This is a design exercise against an RNA polymerase sigma factor from Planctomycetota; the sequence used may be one domain of it.

Target sequence: MTQVDRPLFTDEAGQRDAAWVQAALAGEAVAFERLVDLYQRPAVGSAYRLLGNRDDAQDIVQEAFLRAYRSLDRLKEPSRFGPWLMRIVCNLSLNARRSRGTRATVTLDEKQGTDDRSSEFGERTGGPLRPEQVASGKELQEAIDAALETLPEKQRLSLVLFTIEGWAQKDIADMLECSIENVKWNVFQARRRLRVQLGNLLPG
Starting binder, 82 residues: SIEELEERLDRRDLSYLNFLALVFVDDPDFLSEEGPARRTSFVVEVFLALKNGGSDEKLDEIQEKYGTPSERLLRLFRIFAQ

Computed backbone of the complex, before any changes:
Amino acid sequence: MTQVDRPLFTDEAGQRDAAWVQAALAGEAVAFERLVDLYQRPAVGSAYRLLGNRDDAQDIVQEAFLRAYRSLDRLKEPSRFGPWLMRIVCNLSLNARRSRGTRATVTLDEKQGTDDRSSEFGERTGGPLRPEQVASGKELQEAIDAALETLPEKQRLSLVLFTIEGWAQKDIADMLECSIENVKWNVFQARRRLRVQLGNLLPG
Amino acid sequence: SIEELEERLDRRDLSYLNFLALVFVDDPDFLSEEGPARRTSFVVEVFLALKNGGSDEKLDEIQEKYGTPSERLLRLFRIFAQ
Repeated sequence: MTQVDRPLFTDEAGQRDAAWVQAALAGEAVAFERLVDLYQRPAVGSAYRLLGNRDDAQDIVQEAFLRAYRSLDRLKEPSRFGPWLMRIVCNLSLNARRSRGTRATVTLDEKQGTDDRSSEFGERTGGPLRPEQVASGKELQEAIDAALETLPEKQRLSLVLFTIEGWAQKDIADMLECSIENVKWNVFQARRRLRVQLGNLLPG
Repeated sequence: SIEELEERLDRRDLSYLNFLALVFVDDPDFLSEEGPARRTSFVVEVFLALKNGGSDEKLDEIQEKYGTPSERLLRLFRIFAQ
């Protein structure tokens, strides 16, 4: 029987979050603001990887924090605030994607008119960054985001959701309305494709 | 302390490192139900090892626990840690 990891930092971070959740429930508004400061950037990053649009991602995360604040007393395990918030973010993001998909009966014309997509993910011009050009964390983040855009939608969504702590594979499958086996297959395929693309960022 | 380390790590940005671990590390437990937590532990342990000078001894301990991370992955982590 294999012993599971002891994520010491995760436990202590969860206890800090629990303390701030409990203080916020006791009426200390500053405590919830500290949770916002901690989670805003990762939440926007996740929403952005799901939506492909920074302004939409920021709007989604603002709504997610409002919902979290109003429902904070429903969080059964205060130490699980991060995963719980991320579930709200992902639900809102995927619902927003479905609404855009319903409005967009896309054709070749939309493909020609979607210049905004490239500017939201960085530069459209030129190919992938050469290995010598990745010298900063920002350049690396941009390369990762660009690589994710090359994936078929189900592979991208499966992989992004698979990175979120605290989600069961069944929850991902339910969210994407597919089988657990399809989630695993899409993650496997996405990993395989991304290893090739991101492997080119490094010499050697 | 852990709180000081999390401030330096900018916990809000660790998702990119978790993503890199998911893509590049061949640990079958990274794909399990506990995979996200295991990847988070991996990311933190590697980052701490790199902040402490990246000693071969600490990296060997990480390799025994999680499998051998590639030199490529370690360089990406160093770039993110700057």

All structures and binding effects below are computed, not measured: they may be plausible, but they are only predictions.

Trial 1: F19Y, P36F, F80M

The starting design is the first template. In its helix 2, Phe19 lies against the target's Ile144, Leu148, Leu159, Thr163, Leu194 and Leu198. Pro36, in helix 3, rests on target Glu165, and Phe80, in helix 5, covers Leu140 and Gln141. F19Y, P36F and F80M replace all three at once.

Predicted affinity increases, so the three replacements are carried forward together as the new template. The binder shifts in its modelled pose. Tyr19 keeps Ile144, Leu148 and Leu159 and meets Ile164, but gives up the two more distant leucines. Phe36 now reaches Val4 and Gly166, while Met80 holds the same two residues as Phe80 did. One possible reason is that the larger, aromatic Phe36 offers more surface than proline, though the trial cannot separate the three effects.

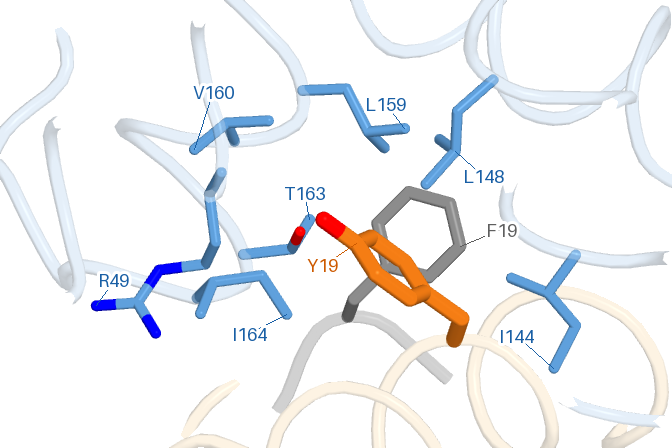
F19Y in close-up, old side chain gray and new one orange, with target residues in blue including Ile144, Leu148, Leu159 and Ile164. The close-ups each come from a single predicted structure, whose polar contacts are dashed; the text goes by what most predictions agree on, which may be fewer bonds.

Trial 2: Y16F, F36L

Tyr16, in helix 2, touches the target's Gln141, Ile144 and Asp145 and also hydrogen-bonds to Asp145. Y16F removes only its hydroxyl group. F36L acts on helix 3, where Phe36 meets Val4 and Gly166.

The pair is predicted to be badly damaging, and the template stays as it was. Phe16 keeps every neighbor of Tyr16 but has no hydrogen bond to Asp145, and Leu36 makes only a marginal contact with Phe162. The likely cost is a polar partner lost at Asp145, a smaller side chain at position 36, or both.

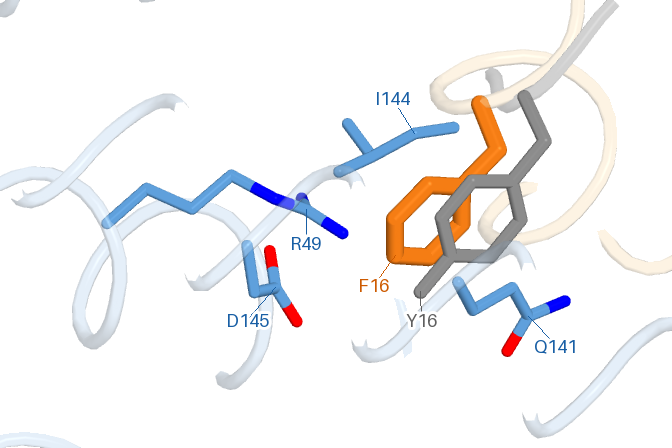
Y16F in close-up, with the old binder laid onto the new pose and target residues Arg49, Gln141, Ile144 and Asp145 drawn.

Trial 3: F30D, M80V

Phe30 sits in a loop and has no steady contact with the target. Met80, in helix 5, covers target Leu140 and Gln141. F30D introduces a negative charge, and M80V a shorter side chain.

The calculation strongly disfavors this combination, which is not kept. The model does not place the variant reliably, so no new contacts can be read from it. Valine may be too short to cover Leu140 and Gln141 as methionine does, but the change at position 30 could matter too.

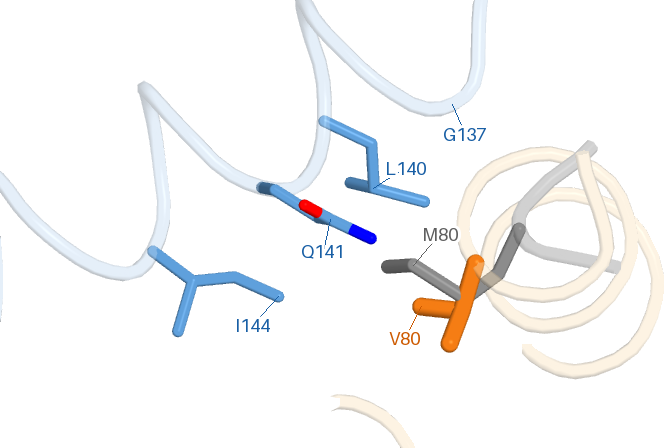
M80V in close-up, with the variant laid onto the template's pose and target residues Gly137, Leu140, Gln141 and Ile144 drawn.

Trial 4: D10N, F30E, F36L

Asp10 and Phe30 are both loop residues without steady target contacts; Phe36 still meets Val4 and Gly166. D10N removes a charge, F30E adds one, and F36L trades an aromatic ring for a smaller side chain.

The result is expected to be a weaker binder, and the template is unchanged. Asn10 and Glu30 still find no steady partner. Leu36 settles against Phe162 and Thr163, and the pose shifts: Met80 gains Gly137, but Phe24 leaves Leu198 and Ile79 loses a backbone-to-backbone hydrogen bond with Gly137. The loss of the larger aromatic side chain at position 36 may contribute, although the other two replacements are not excluded.

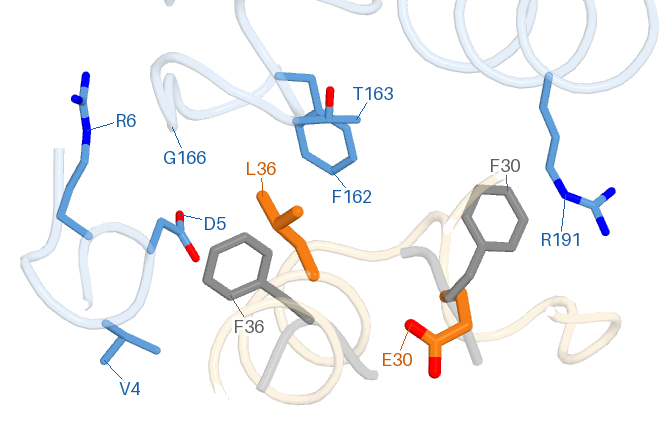
F36L and F30E in close-up, with target residues including Val4, Phe162, Thr163 and Gly166.

Trial 5: L31H, E33S, R72E

Leu31, in a loop, only grazes target Phe162, and Glu33, in helix 3, only grazes Gln3. Arg72, in helix 5, uses its side chain to hydrogen-bond to the backbone of Leu202. The replacements are L31H, E33S and R72E.

Predicted affinity stays about the same, so the template is retained. His31 touches and hydrogen-bonds to Arg191, and Ser33 hydrogen-bonds to Gln169. Glu72 still lies against Leu202 but without the former hydrogen bond. The pose shifts, and Phe36 loses Val4. New polar contacts may be offsetting the losses.

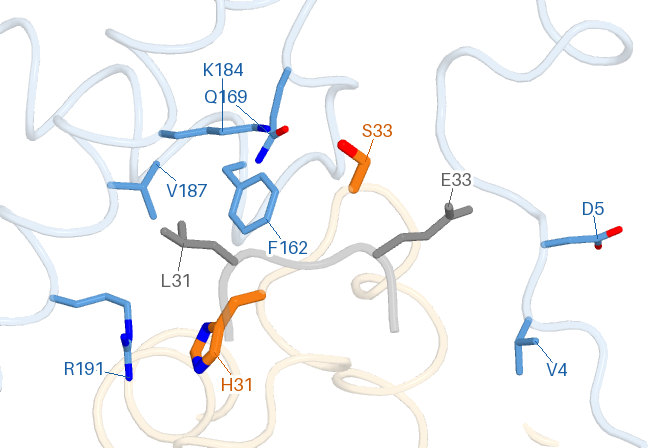
L31H and E33S in close-up, with target residues including Phe162, Gln169 and Arg191.

Trial 6: Y19R, F24M

Tyr19 lies among the target's Ile144, Leu148, Leu159 and Ile164. Further along helix 2, Phe24 covers Leu198 and Gly199. Y19R puts a positive charge in the first place, and F24M a flexible, non-aromatic side chain in the second.

The modelled interface deteriorates severely, and neither replacement is carried forward. No dependable pose emerges, so the new contacts are unknown. Charged arginine is probably a poor match for the greasy surroundings of position 19; the share due to F24M cannot be told.

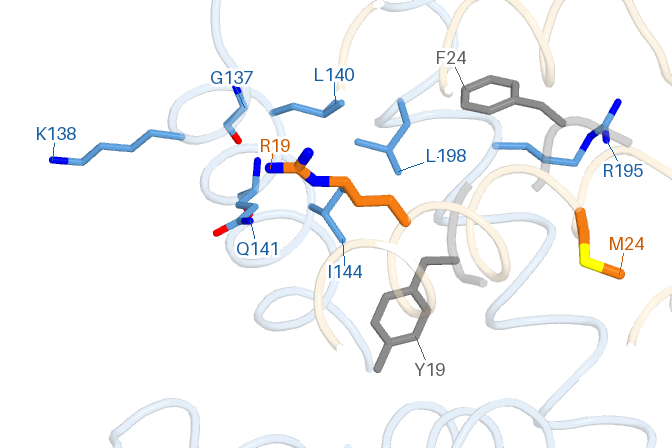
Y19R and F24M in close-up, with the variant laid onto the template's pose and target residues including Ile144, Arg195 and Leu198.

Trial 7: Y19W, L22Q, R72L

Here Y19W enlarges the aromatic side chain among Ile144, Leu148, Leu159 and Ile164. L22Q changes a helix 2 residue whose side chain meets target Leu159 and Thr163, and whose backbone hydrogen-bonds to Arg191. R72L removes the side chain that hydrogen-bonds to the backbone of Leu202.

This variant is predicted to be far weaker, leaving the template in place. Again the model gives no trustworthy placement. Polar glutamine is a doubtful partner for Leu159, which may be part of the problem, but the trial does not isolate it from the bulkier Trp19 or from Leu72.

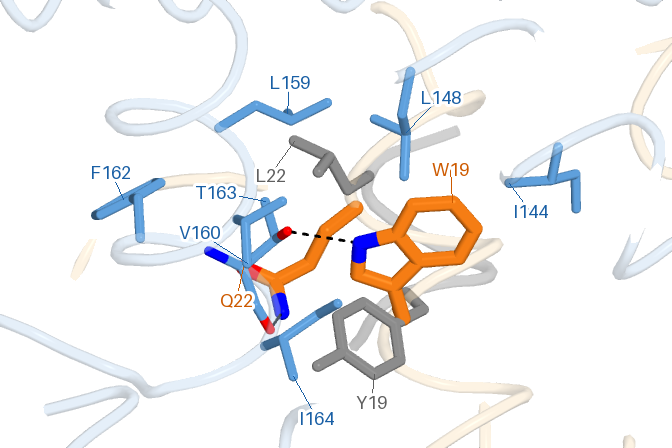
Y19W and L22Q in close-up, with target residues including Ile144, Leu148, Leu159 and Thr163.

Trial 8: E7R, L31V

Glu7, in helix 1, has a marginal contact with the target's Arg41, and Leu31 has a similarly slight one with Phe162. E7R reverses a charge; L31V shortens a nonpolar side chain.

Both are tolerated together in the prediction, with affinity essentially level, and the template does not change. Arg7 remains only marginally in contact with Arg41, while Val31 now rests on Arg191. The pose shifts and Phe36 loses Val4. The contact at position 7 is perhaps too slight for its charge to count for much.

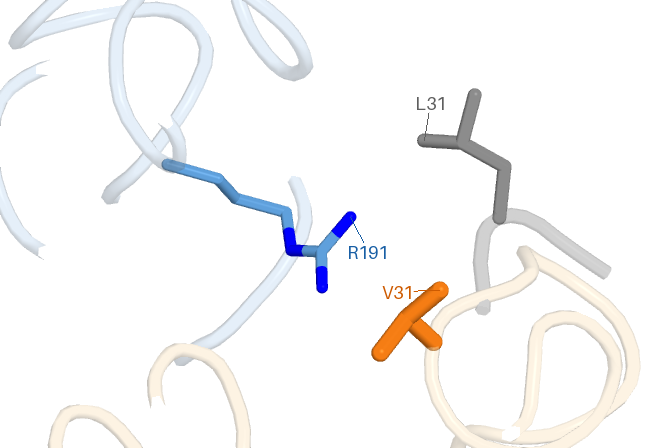
L31V in close-up, with the old binder laid onto the new pose and target residue Arg191 drawn.

Trial 9: L31F, R72G

Leu31 and Arg72 come up again, the first grazing Phe162 and the second hydrogen-bonding through its side chain to the backbone of Leu202. L31F adds an aromatic ring in the loop, and R72G strips helix 5 of a side chain.

Predicted affinity decreases, and the template stands. Yet Phe31 touches Phe162, Lys184 and Val187, and its backbone hydrogen-bonds to Gln169; neighboring Phe30 also reaches Phe162 and Val187. Gly72 retains only slight contact with Leu202 and Pro203. The added contacts do not explain the decline. Glycine's tendency to loosen a helix is one possible cause.

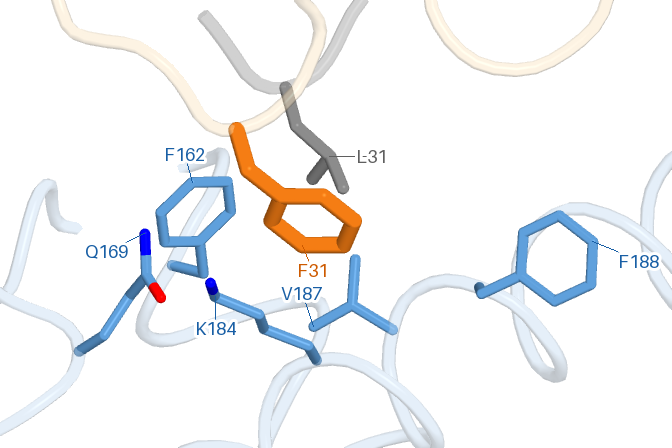
L31F in close-up, with target residues including Phe162, Gln169, Lys184 and Val187.

Trial 10: S15D, F36K

Ser15, in helix 2, makes slight contact with the target's Arg49 and Ile164. Phe36 lies against Val4 and Gly166. S15D brings in a negative charge, and F36K replaces an aromatic side chain with a positively charged one.

The calculation sees no real difference, so neither replacement is adopted. Asp15 forms a salt bridge with Arg49 and rests on Ile164. Lys36 touches Phe162, and its side chain hydrogen-bonds to the backbone of Gly166 and Trp167. Opposite charges suit the Asp15–Arg49 pair, but any benefit may be balanced by changes elsewhere.

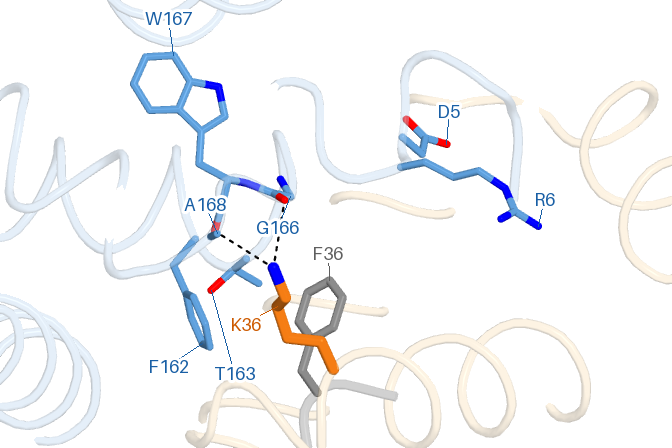
F36K in close-up, with target residues including Phe162, Thr163, Gly166 and Trp167.

Trial 11: D26F, E33Y

Asp26, in the loop after helix 2, forms a salt bridge with target Arg195. Glu33 has only slight contact with Gln3. D26F swaps the charge for an aromatic ring, and E33Y does the same in helix 3.

Together they are predicted to be severely damaging and are left out of the template. The pose cannot be trusted, so the new surroundings are unclear. Phenylalanine cannot form a salt bridge with Arg195, a likely but not isolated cause.

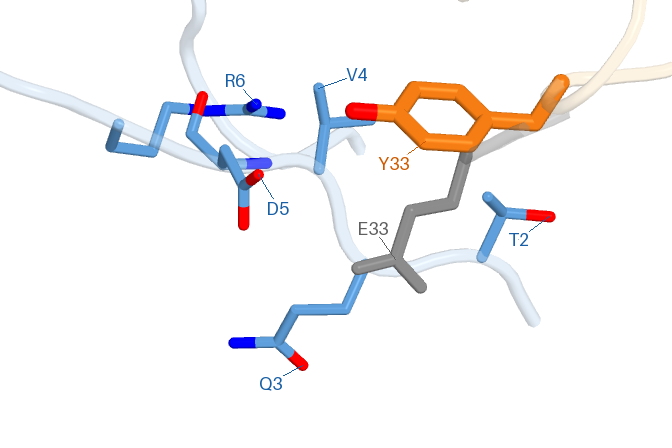
E33Y in close-up, with the variant laid onto the template's pose and target residues including Gln3 and Val4.

Trial 12: E6G, L9Q

Glu6, in helix 1, and Leu9, in the following loop, have no steady contacts with the target. E6G removes a charged side chain, and L9Q makes a nonpolar one polar.

The prediction is nearly neutral, and the template remains the same. Neither new residue gains a steady contact. The pose shifts and Phe36 loses Val4, without a clear effect on affinity. That fits two positions lying away from the working surface.

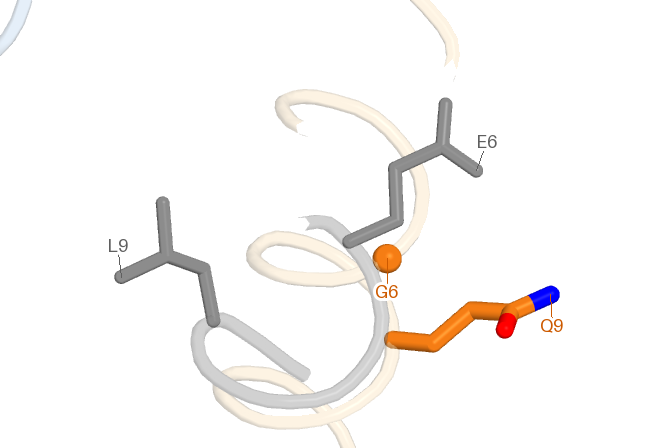
E6G and L9Q in close-up, with the old binder laid onto the new pose and no target residue near enough to be drawn.

Trial 13: S15D, V25T

S15D returns at the helix 2 position where Ser15 only grazes Arg49 and Ile164. It is joined by V25T, in the loop, where the backbone of Val25 hydrogen-bonds to target Arg191.

The modelled interface improves, and both replacements enter the new template. Asp15 again forms a salt bridge with Arg49 and touches Ile164, while Thr25 preserves the backbone hydrogen bond. Phe24 gains Arg195, Phe36 exchanges Val4 for Glu165, and the side chain of Arg39 hydrogen-bonds to the backbone of Thr163. Charge pairing at Arg49 is a reasonable explanation, but V25T may share the credit.

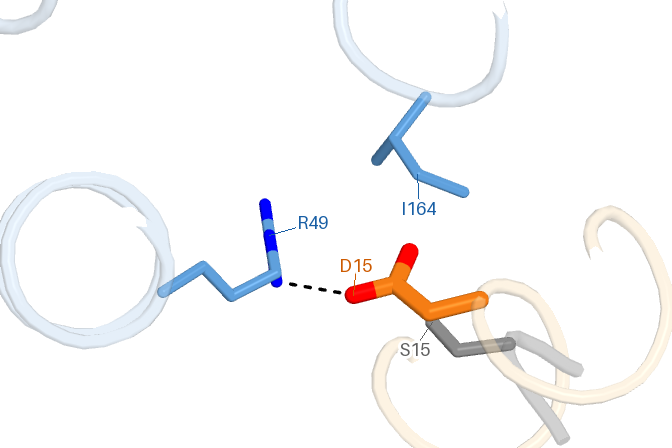
S15D in close-up, with target residues Arg49 and Ile164.

Trial 14: R72E, R75A

In the updated template, Arg72 has slight contact with target Gly199 and Leu202, and Arg75 lies against Leu202. R72E reverses one charge on helix 5; R75A cuts the other side chain short.

This double replacement is tolerated, with predicted affinity about level, and the template is kept. Glu72 rests on Leu202, whereas Ala75 only brushes it. Phe36 loses Glu165, and Leu22 gains Arg191. Contact with Leu202 is perhaps shared well enough that neither arginine is essential.

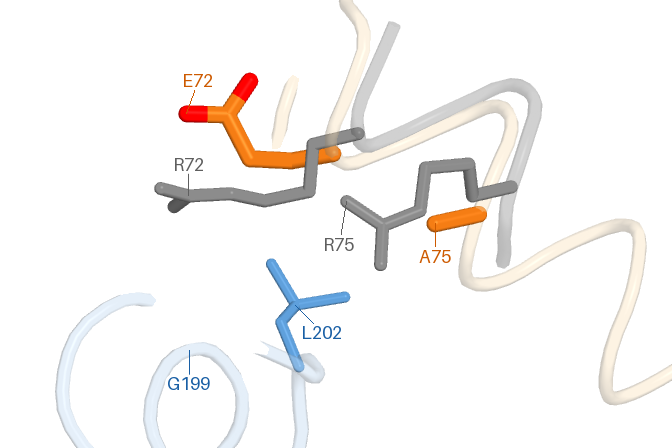
R72E and R75A in close-up, with target residues Gly199 and Leu202.

Trial 15: Y16F, Y19A

Tyr16 still touches Gln141 and Ile144 and hydrogen-bonds to Asp145. Tyr19 now lies against Leu148, Leu159 and Ile164. Y16F removes a hydroxyl, and Y19A removes nearly a whole side chain.

The variant is expected to be a much weaker binder, and the template is not altered. Phe16 keeps its neighbors but not the hydrogen bond, and Ala19 has no steady target contact at all. Alanine is probably too small to fill the space left by tyrosine, while the loss at Asp145 may add to the damage.

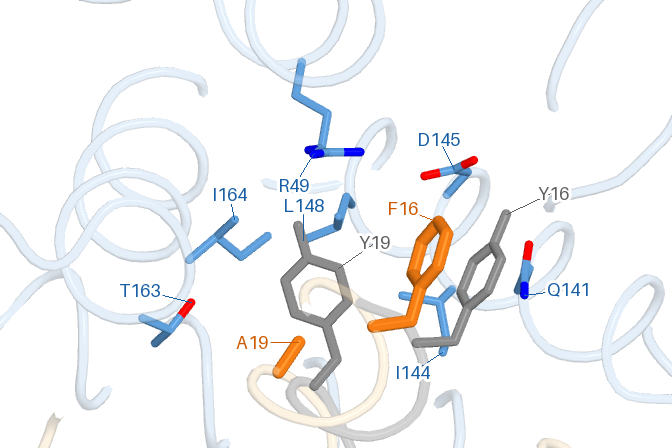
Y16F and Y19A in close-up, with target residues including Asp145, Leu148 and Ile164.

Trial 16: L22Y, E33L, R39N

Leu22 touches target Phe162 and Thr163, with its backbone hydrogen-bonded to Arg191. On helix 3, Glu33 and Arg39 use their side chains to hydrogen-bond to the backbone of Gln169 and Thr163, respectively. The replacements are L22Y, E33L and R39N.

The calculation disfavors them heavily, and none is retained. Tyr22 touches more of the target, adding Leu159, Val187 and Arg191, and keeps the backbone hydrogen bond. Leu33 meets Phe162 and Ala168 but cannot replace the side-chain hydrogen bond, and Asn39 has no steady contact. The loss of polar anchoring on helix 3 may outweigh the extra contact at position 22.

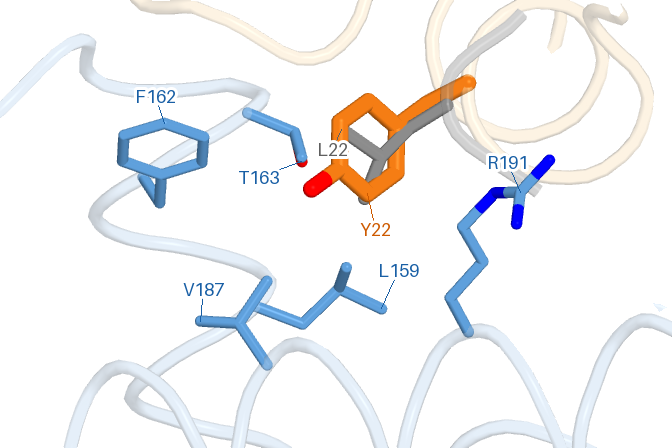
L22Y in close-up, with target residues including Leu159, Phe162, Val187 and Arg191.

The overall best design

The best design is the template from Trial 13, which combines S15D, F19Y, V25T, P36F and F80M. It is predicted to bind far more strongly than the starting design.

Final binder: SIEELEERLDRRDLDYLNYLALVFTDDPDFLSEEGFARRTSFVVEVFLALKNGGSDEKLDEIQEKYGTPSERLLRLFRIMAQ

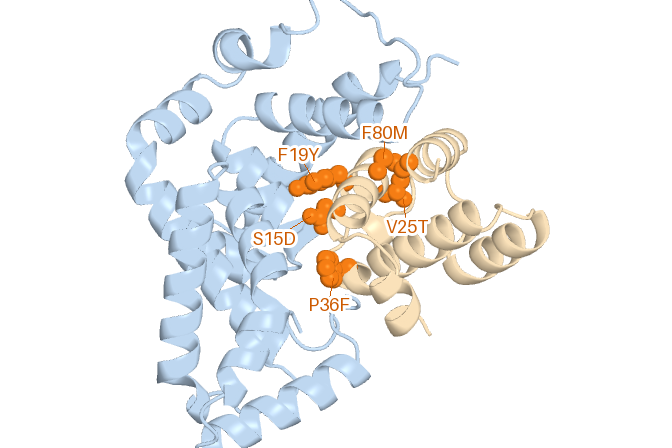
The whole final complex, target pale blue and binder pale orange, with the side chains that differ from the start shown as orange spheres.

What this target wants from a binder

The predictions favor a helix 2 that is greasy where it meets the target's nonpolar patch and polar at its edges. Position 19 needs a well-fitting aromatic side chain against Leu148, Leu159 and Ile164: tyrosine serves in the best design, while the arginine, tryptophan and alanine variants all fare far worse, always with companions. Position 22 favors leucine; glutamine and tyrosine both appear in heavily disfavored combinations.

Around that patch, polar partners matter. Tyr16 is best kept for its hydrogen bond to Asp145, since both trials of phenylalanine go badly, though never alone. Asp15 suits Arg49: it accompanies one improvement and one neutral result. Asp26 appears worth keeping opposite Arg195.

On helix 3, phenylalanine at position 36 looks preferable to leucine, while lysine is tolerated alongside S15D. Side chains at positions 33 and 39 that can hydrogen-bond to the target seem useful; serine at 33 is tolerated in company, but leucine and tyrosine occur only in poor combinations. On helix 5, methionine at position 80 covers Leu140 and Gln141, and valine there is suspect.

Other places allow more freedom. Positions 6, 7 and 9 accept the changes tried, position 31 accepts histidine or valine, and position 72 accepts glutamate. Glycine or leucine at 72, and acidic residues at 30, appear only in losing combinations, so they deserve caution rather than a firm ban. Above all, the predictions advise against putting charge into the greasy patch, stripping polar partners from its rim, or assuming that more contact always means stronger binding.